The target is a DUF2507 domain-containing protein from Lactobacillus.

Target sequence: MKDNQEHLYFLNSLYRDCILPQILGTDDQDILYWAGKHVSRQYDLSDIDELPEFFDMAEFGTLKILKQKKHSALFELSGQTVSDRLDSGSEEFSLESGIIAECIERQTQTPTEASATINPKNHTVQITAQSD

Starting minibinder sequence: DDDDDDDDEDEEIKRRFLKHLEKAAEILPGGEALYNLIYNFLGIDDDLDDEELKRKKKEALEEFKKVFPDVNTDEIIEIDRKLEEFKERKRQ

Computed backbone of the complex, before any changes:
Amino acid sequence: MKDNQEHLYFLNSLYRDCILPQILGTDDQDILYWAGKHVSRQYDLSDIDELPEFFDMAEFGTLKILKQKKHSALFELSGQTVSDRLDSGSEEFSLESGIIAECIERQTQTPTEASATINPKNHTVQITAQSD
Amino acid sequence: DDDDDDDDEDEEIKRRFLKHLEKAAEILPGGEALYNLIYNFLGIDDDLDDEELKRKKKEALEEFKKVFPDVNTDEIIEIDRKLEEFKERKRQ
Repeated sequence: MKDNQEHLYFLNSLYRDCILPQILGTDDQDILYWAGKHVSRQYDLSDIDELPEFFDMAEFGTLKILKQKKHSALFELSGQTVSDRLDSGSEEFSLESGIIAECIERQTQTPTEASATINPKNHTVQITAQSD
Repeated sequence: DDDDDDDDEDEEIKRRFLKHLEKAAEILPGGEALYNLIYNFLGIDDDLDDEELKRKKKEALEEFKKVFPDVNTDEIIEIDRKLEEFKERKRQ
């Protein structure tokens, strides 16, 4: 009964973390960051409070908003999808970072960038967004 | 065309993405089907309205399933359905 879930995790891991980096080469992180911003615009994400539901529905993982300040926000990304990717050695979370950056930029009308820091011991990823 | 200054950087990154994706389509068995799936599910073509994009996604998915019949696409379909529902709720 777990085979469908394992197949799906394997396909996502193979596609995103094996094949896609080979396709994108050294531009991988820049392109995925841009793709995340495009996804955010495609689904009209312009409110930080929409992000947890969107991340859950898109199966990026469980996103928690840890802190929200005037010029920054801190998120924690976790869950089975994140654990599986980290276990297979992935360090790439530029897609998720781009989604978050664009959402906050659209909400605040202020240039915003985001980056990810991996905590492999806890199987979590912290994403920090910084606005001008 | 005057309000595209910020979009010039985005267009360059989009161009590099499409270049890599086209190269992958040449190299990988079934790469054209993979290209079309990614291209359409990301909505890269800004000129398509929502109905045209839905049609293109359906066509790309059907082609992908023919080329890769052993790949289970049920989760991709369910994710897309949930995200389209999310998008429709925001419009109303």

Every structure and binding outcome described here is a computed prediction, not a measurement.

The first variant makes the replacement L53Q in helix 3 of the binder, and predicted binding is about the same. Leucine only grazes target Q42, as does glutamine, so polarity seems to matter little at this fringe position. The starting sequence remains the working design.

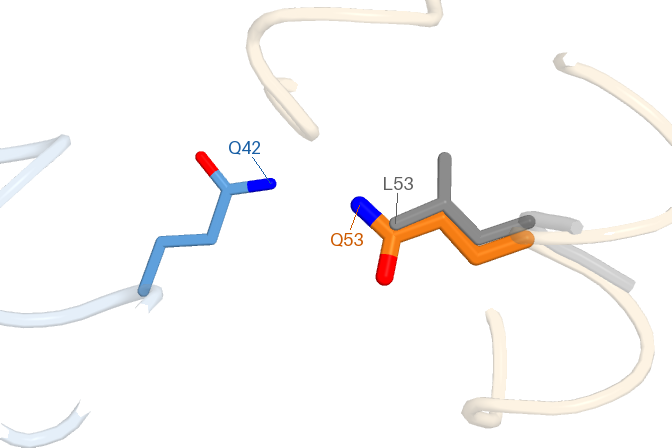
L53Q beside target Q42, with the old side chain in gray, the new one in orange and the target residue in blue. These views use one predicted model apiece and draw its polar contacts as dashes; the text goes by what most predictions agree on, which may be fewer bonds.

Making F17I in helix 1 together with L34K in helix 2 is computed to be unfavorable. Binder F17 lies against target L24, I31 and W34, while binder L34 rests on target Y15. The variant cannot be placed reliably on the target. Either removing the aromatic ring or putting a charge into a hydrophobic contact could be responsible, and neither replacement is kept.

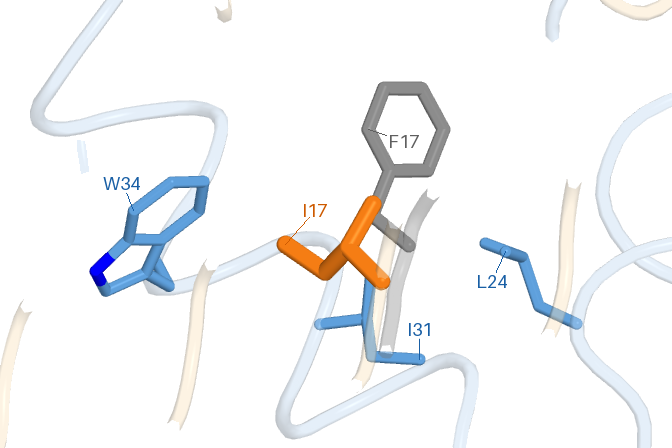
F17I with target L24, I31 and W34.

With K14P, predicted binding is weaker. Binder K14 lies along the ring of target W34, and with proline there the pose becomes uncertain. Proline lacks the backbone NH that a helix needs for hydrogen bonding, so it may distort helix 1 as well as giving up that contact. The lysine stays.

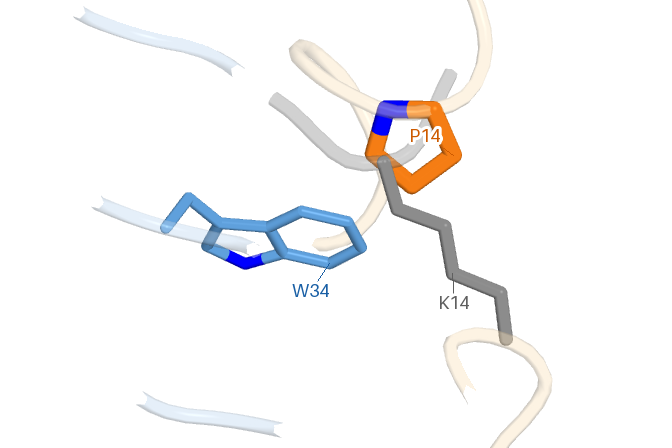
K14P next to target W34.

I77T, in helix 4, is predicted to be harmless but brings no gain. Neither side chain touches the target consistently, which probably explains the tolerance. Some contacts come and go elsewhere, and the working design is unchanged.

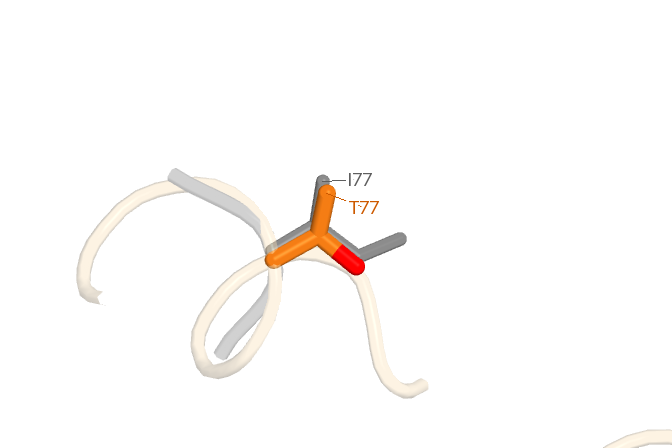
I77T, with no target residue close enough to be drawn.

Nearby on the same helix, I79K comes out behind in the prediction. The isoleucine sits against target A58 and E59, whereas the lysine variant has no dependable placement. Although lysine could in principle pair with that glutamate, the site seems better suited to a compact hydrophobic side chain. Isoleucine is retained.

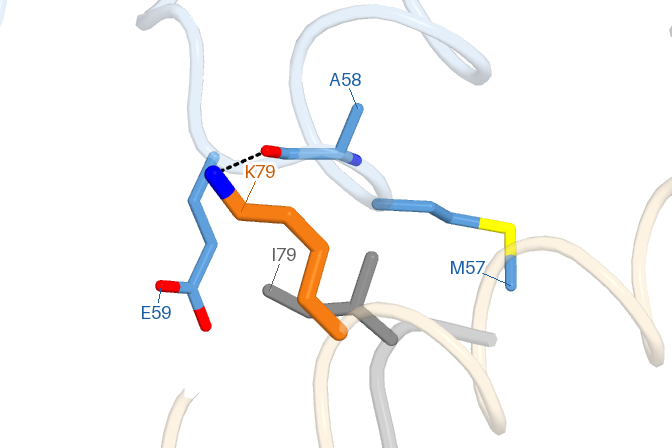
I79K with target M57, A58 and E59.

The K82F variant is expected to be a weaker binder and is set aside. Binder K82, also in helix 4, leans on target M57, and the model cannot say with confidence where the variant sits. Methionine often pairs well with aromatic rings, but with target E59 close by, a flexible, positive side chain may fit better.

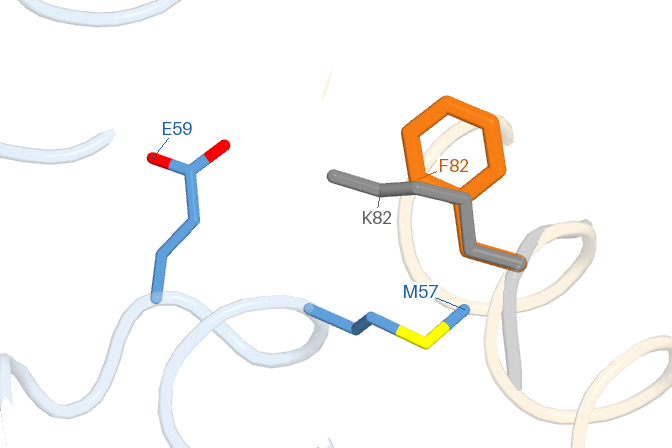
K82F with target M57 and E59.

One helical turn further along, F86I is predicted to be harmful. The binder's phenylalanine nestles among target L45, E53, F54 and M57, and no clear binding mode emerges without it. The smaller, branched isoleucine probably cannot cover the same surface, so the ring stays.

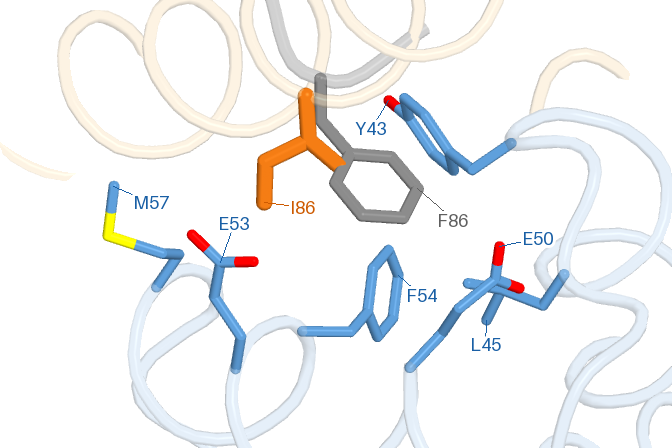
F86I among target Y43, L45, E50, E53, F54 and M57.

Back at binder position 82, K82R comes out ahead in the prediction. Arginine keeps the packing against target M57, adds a hydrogen bond to its backbone and forms a salt bridge with target E59, although binder E75 loses touch with target L8. Its hydrocarbon stem and broad, charged tip appear to serve both needs of this site, whereas phenylalanine could offer only packing. K82R enters the working design.

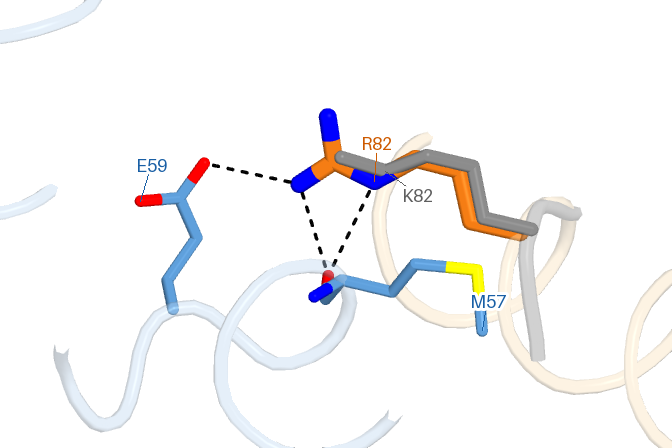
K82R with target M57 and E59.

Combining K57V in helix 3 with K90P near the end of helix 4 makes predicted binding much weaker. Binder K57 only brushes target Q42 and Y43, while binder K90 forms salt bridges with target D44 and E50 and a hydrogen bond to that aspartate's backbone. The variant yields no trustworthy pose. Lost charge pairing and a disturbed helix are plausible causes, but the two replacements cannot be judged separately, and both are dropped.

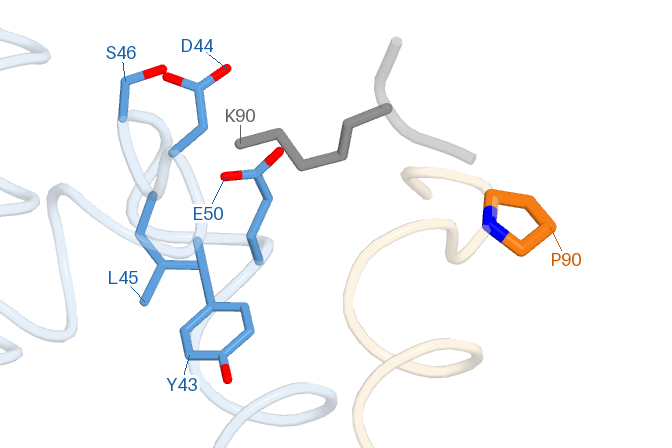
K90P, with the variant laid onto the earlier design's pose, near target Y43, D44, L45, S46 and E50.

The single replacement K90E is computed to be unfavorable. It puts a negative charge where the lysine paired with target D44 and E50, and the binder's placement becomes unreliable. Repulsion from this acidic patch is a likely reason, so the working design keeps its lysine.

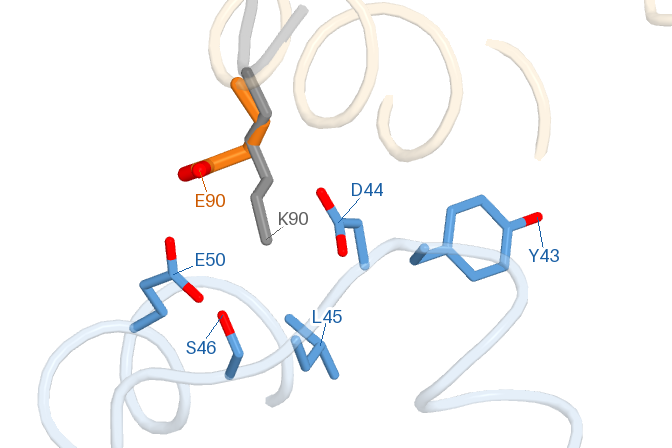
K90E near target Y43, D44, L45, S46 and E50.

With L42F in helix 2, predicted binding is stronger. The leucine's contact is a hydrogen bond from its backbone to target H38, whereas phenylalanine packs against target L32 and A35. The larger ring seems to reach hydrophobic surface that leucine leaves unused. Around it, target H38 exchanges a hydrogen bond with binder G43 for one with binder D46, and binder L53 and K57 engage target Q42. L42F is carried forward.

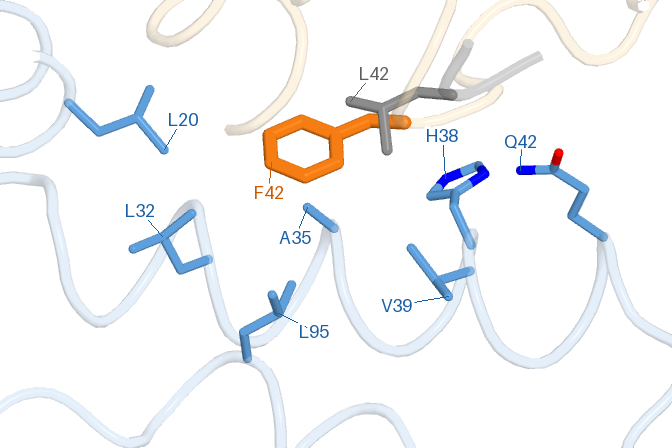
L42F among target L20, L32, A35, H38, V39, Q42 and L95.

In the adjoining loop, I44V is predicted to be helpful and is adopted. Isoleucine touches target W34, while valine touches both W34 and H38 of the target. The shorter side chain may let the loop settle more snugly, even though the hydrogen bond from binder D46 to target H38 disappears, along with a contact between binder N72 and target H7.

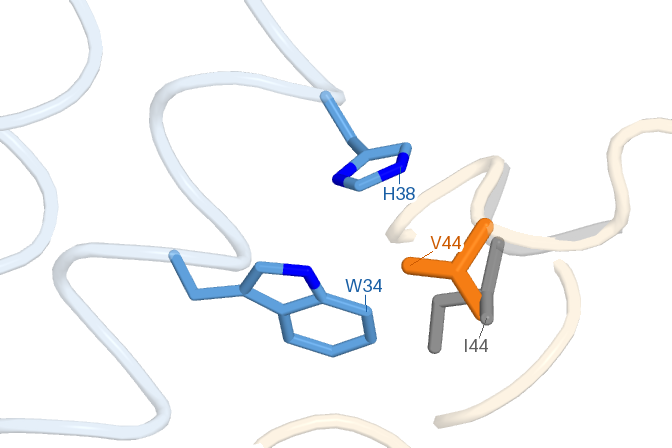
I44V with target W34 and H38.

D74E, in helix 4, is computed to be favorable and joins the working design. Neither residue holds a steady contact with the target, so the contacts do not explain the result. Glutamate's greater preference for helices is one possibility.

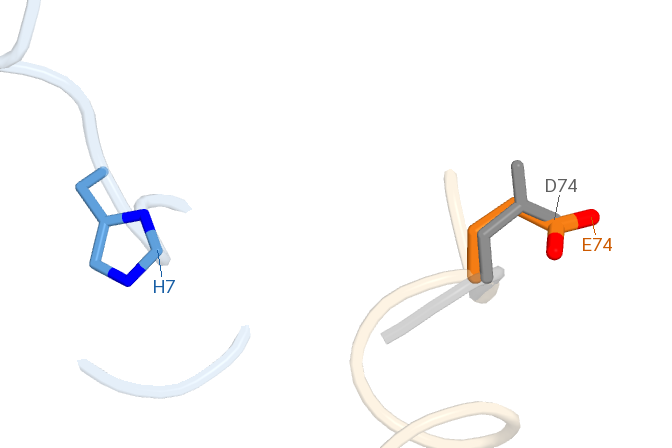
D74E with target H7.

The F17G variant falls far behind in the prediction and is discarded. Glycine removes the side chain that meets target L24, I31 and W34, and no convincing complex is found. It may also loosen helix 1. This fits the earlier variant containing F17I and suggests that the patch needs a large hydrophobic partner.

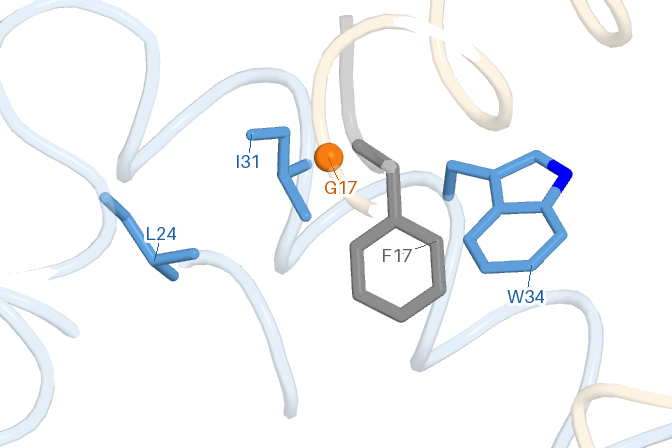
F17G with target L24, I31 and W34.

A variant carrying F64H in helix 3 and N72P in the following loop is expected to be a stronger binder. Both original residues only skim target F10. Binder H64 now packs against target Y15 and hydrogen bonds to it, while binder P72 rests on target H7, F10 and L11. Other contacts shift too: binder L28 reaches target I23, for example, and binder I38 leaves target Y15. A polar ring plausibly suits the tyrosine, and proline may stiffen the loop while offering a nonpolar face. Neither replacement can be credited alone, and both are kept.

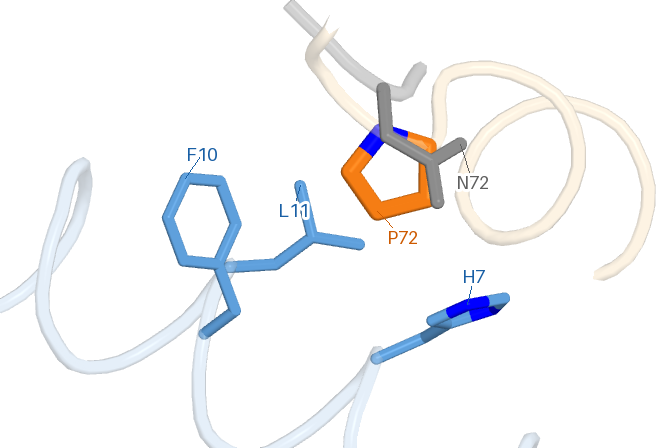
N72P with target H7, F10 and L11.

When E75D and I79K are made together in helix 4, predicted binding is much weaker. Binder E75 lies against target N4, H7 and L11, but the shorter aspartate holds no consistent contact. Lysine at binder position 79 still touches target A58 but loses target E59, and some contacts farther away also vanish. I79K was already unfavorable alone in an earlier design, so it probably contributes, while the share due to E75D is uncertain. Neither is adopted.

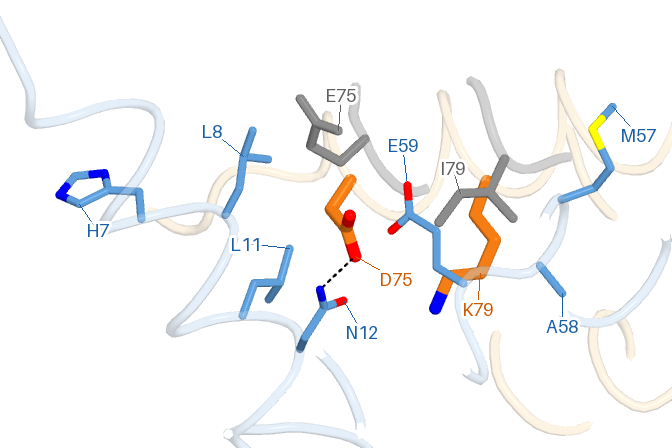
E75D and I79K with target H7, L8, L11, N12, M57, A58 and E59.

The best design overall carries L42F, I44V, F64H, N72P, D74E and K82R. It comes out far ahead of the starting design in the prediction, and its interface is modelled with confidence.

Final sequence: DDDDDDDDEDEEIKRRFLKHLEKAAEILPGGEALYNLIYNFFGVDDDLDDEELKRKKKEALEEHKKVFPDVPTEEIIEIDRRLEEFKERKRQ

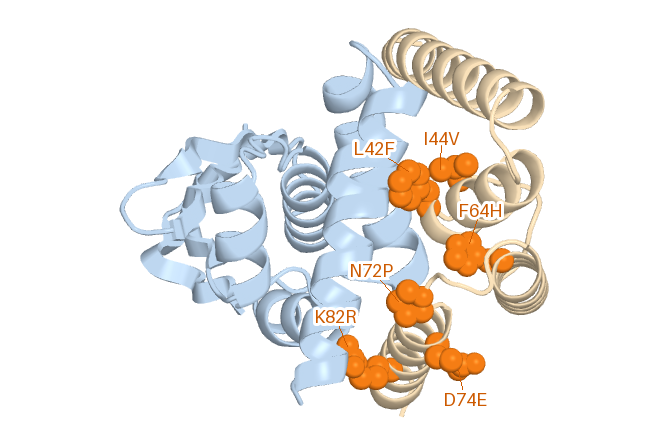
The whole final complex, with the target in pale blue, the binder in pale orange and the side chains that differ from the start as orange spheres.

For this target, the predictions favor aromatic side chains on the hydrophobic patches: binder F17 against target L24, I31 and W34, binder F42 against target L20, L32 and A35, and binder F86 against target L45, F54 and M57. Compact nonpolar residues suit the neighboring sites, with binder V44 at target W34 and H38 and binder I79 at target A58. Positive side chains are favored where they can reach acidic partners, as binder R82 does with target E59 and binder K90 with target E50. Binder H64 and P72 are favored as a pair along the target surface from H7 to Y15, and glutamate is preferred to aspartate at binder position 74 for reasons the contacts leave open.

The predictions argue against shrinking binder F17 or F86, placing lysine at binder position 79 or phenylalanine at 82, and reversing the charge at 90. They also discourage proline in the helices that contact the target, although it is accommodated in the loop before helix 4.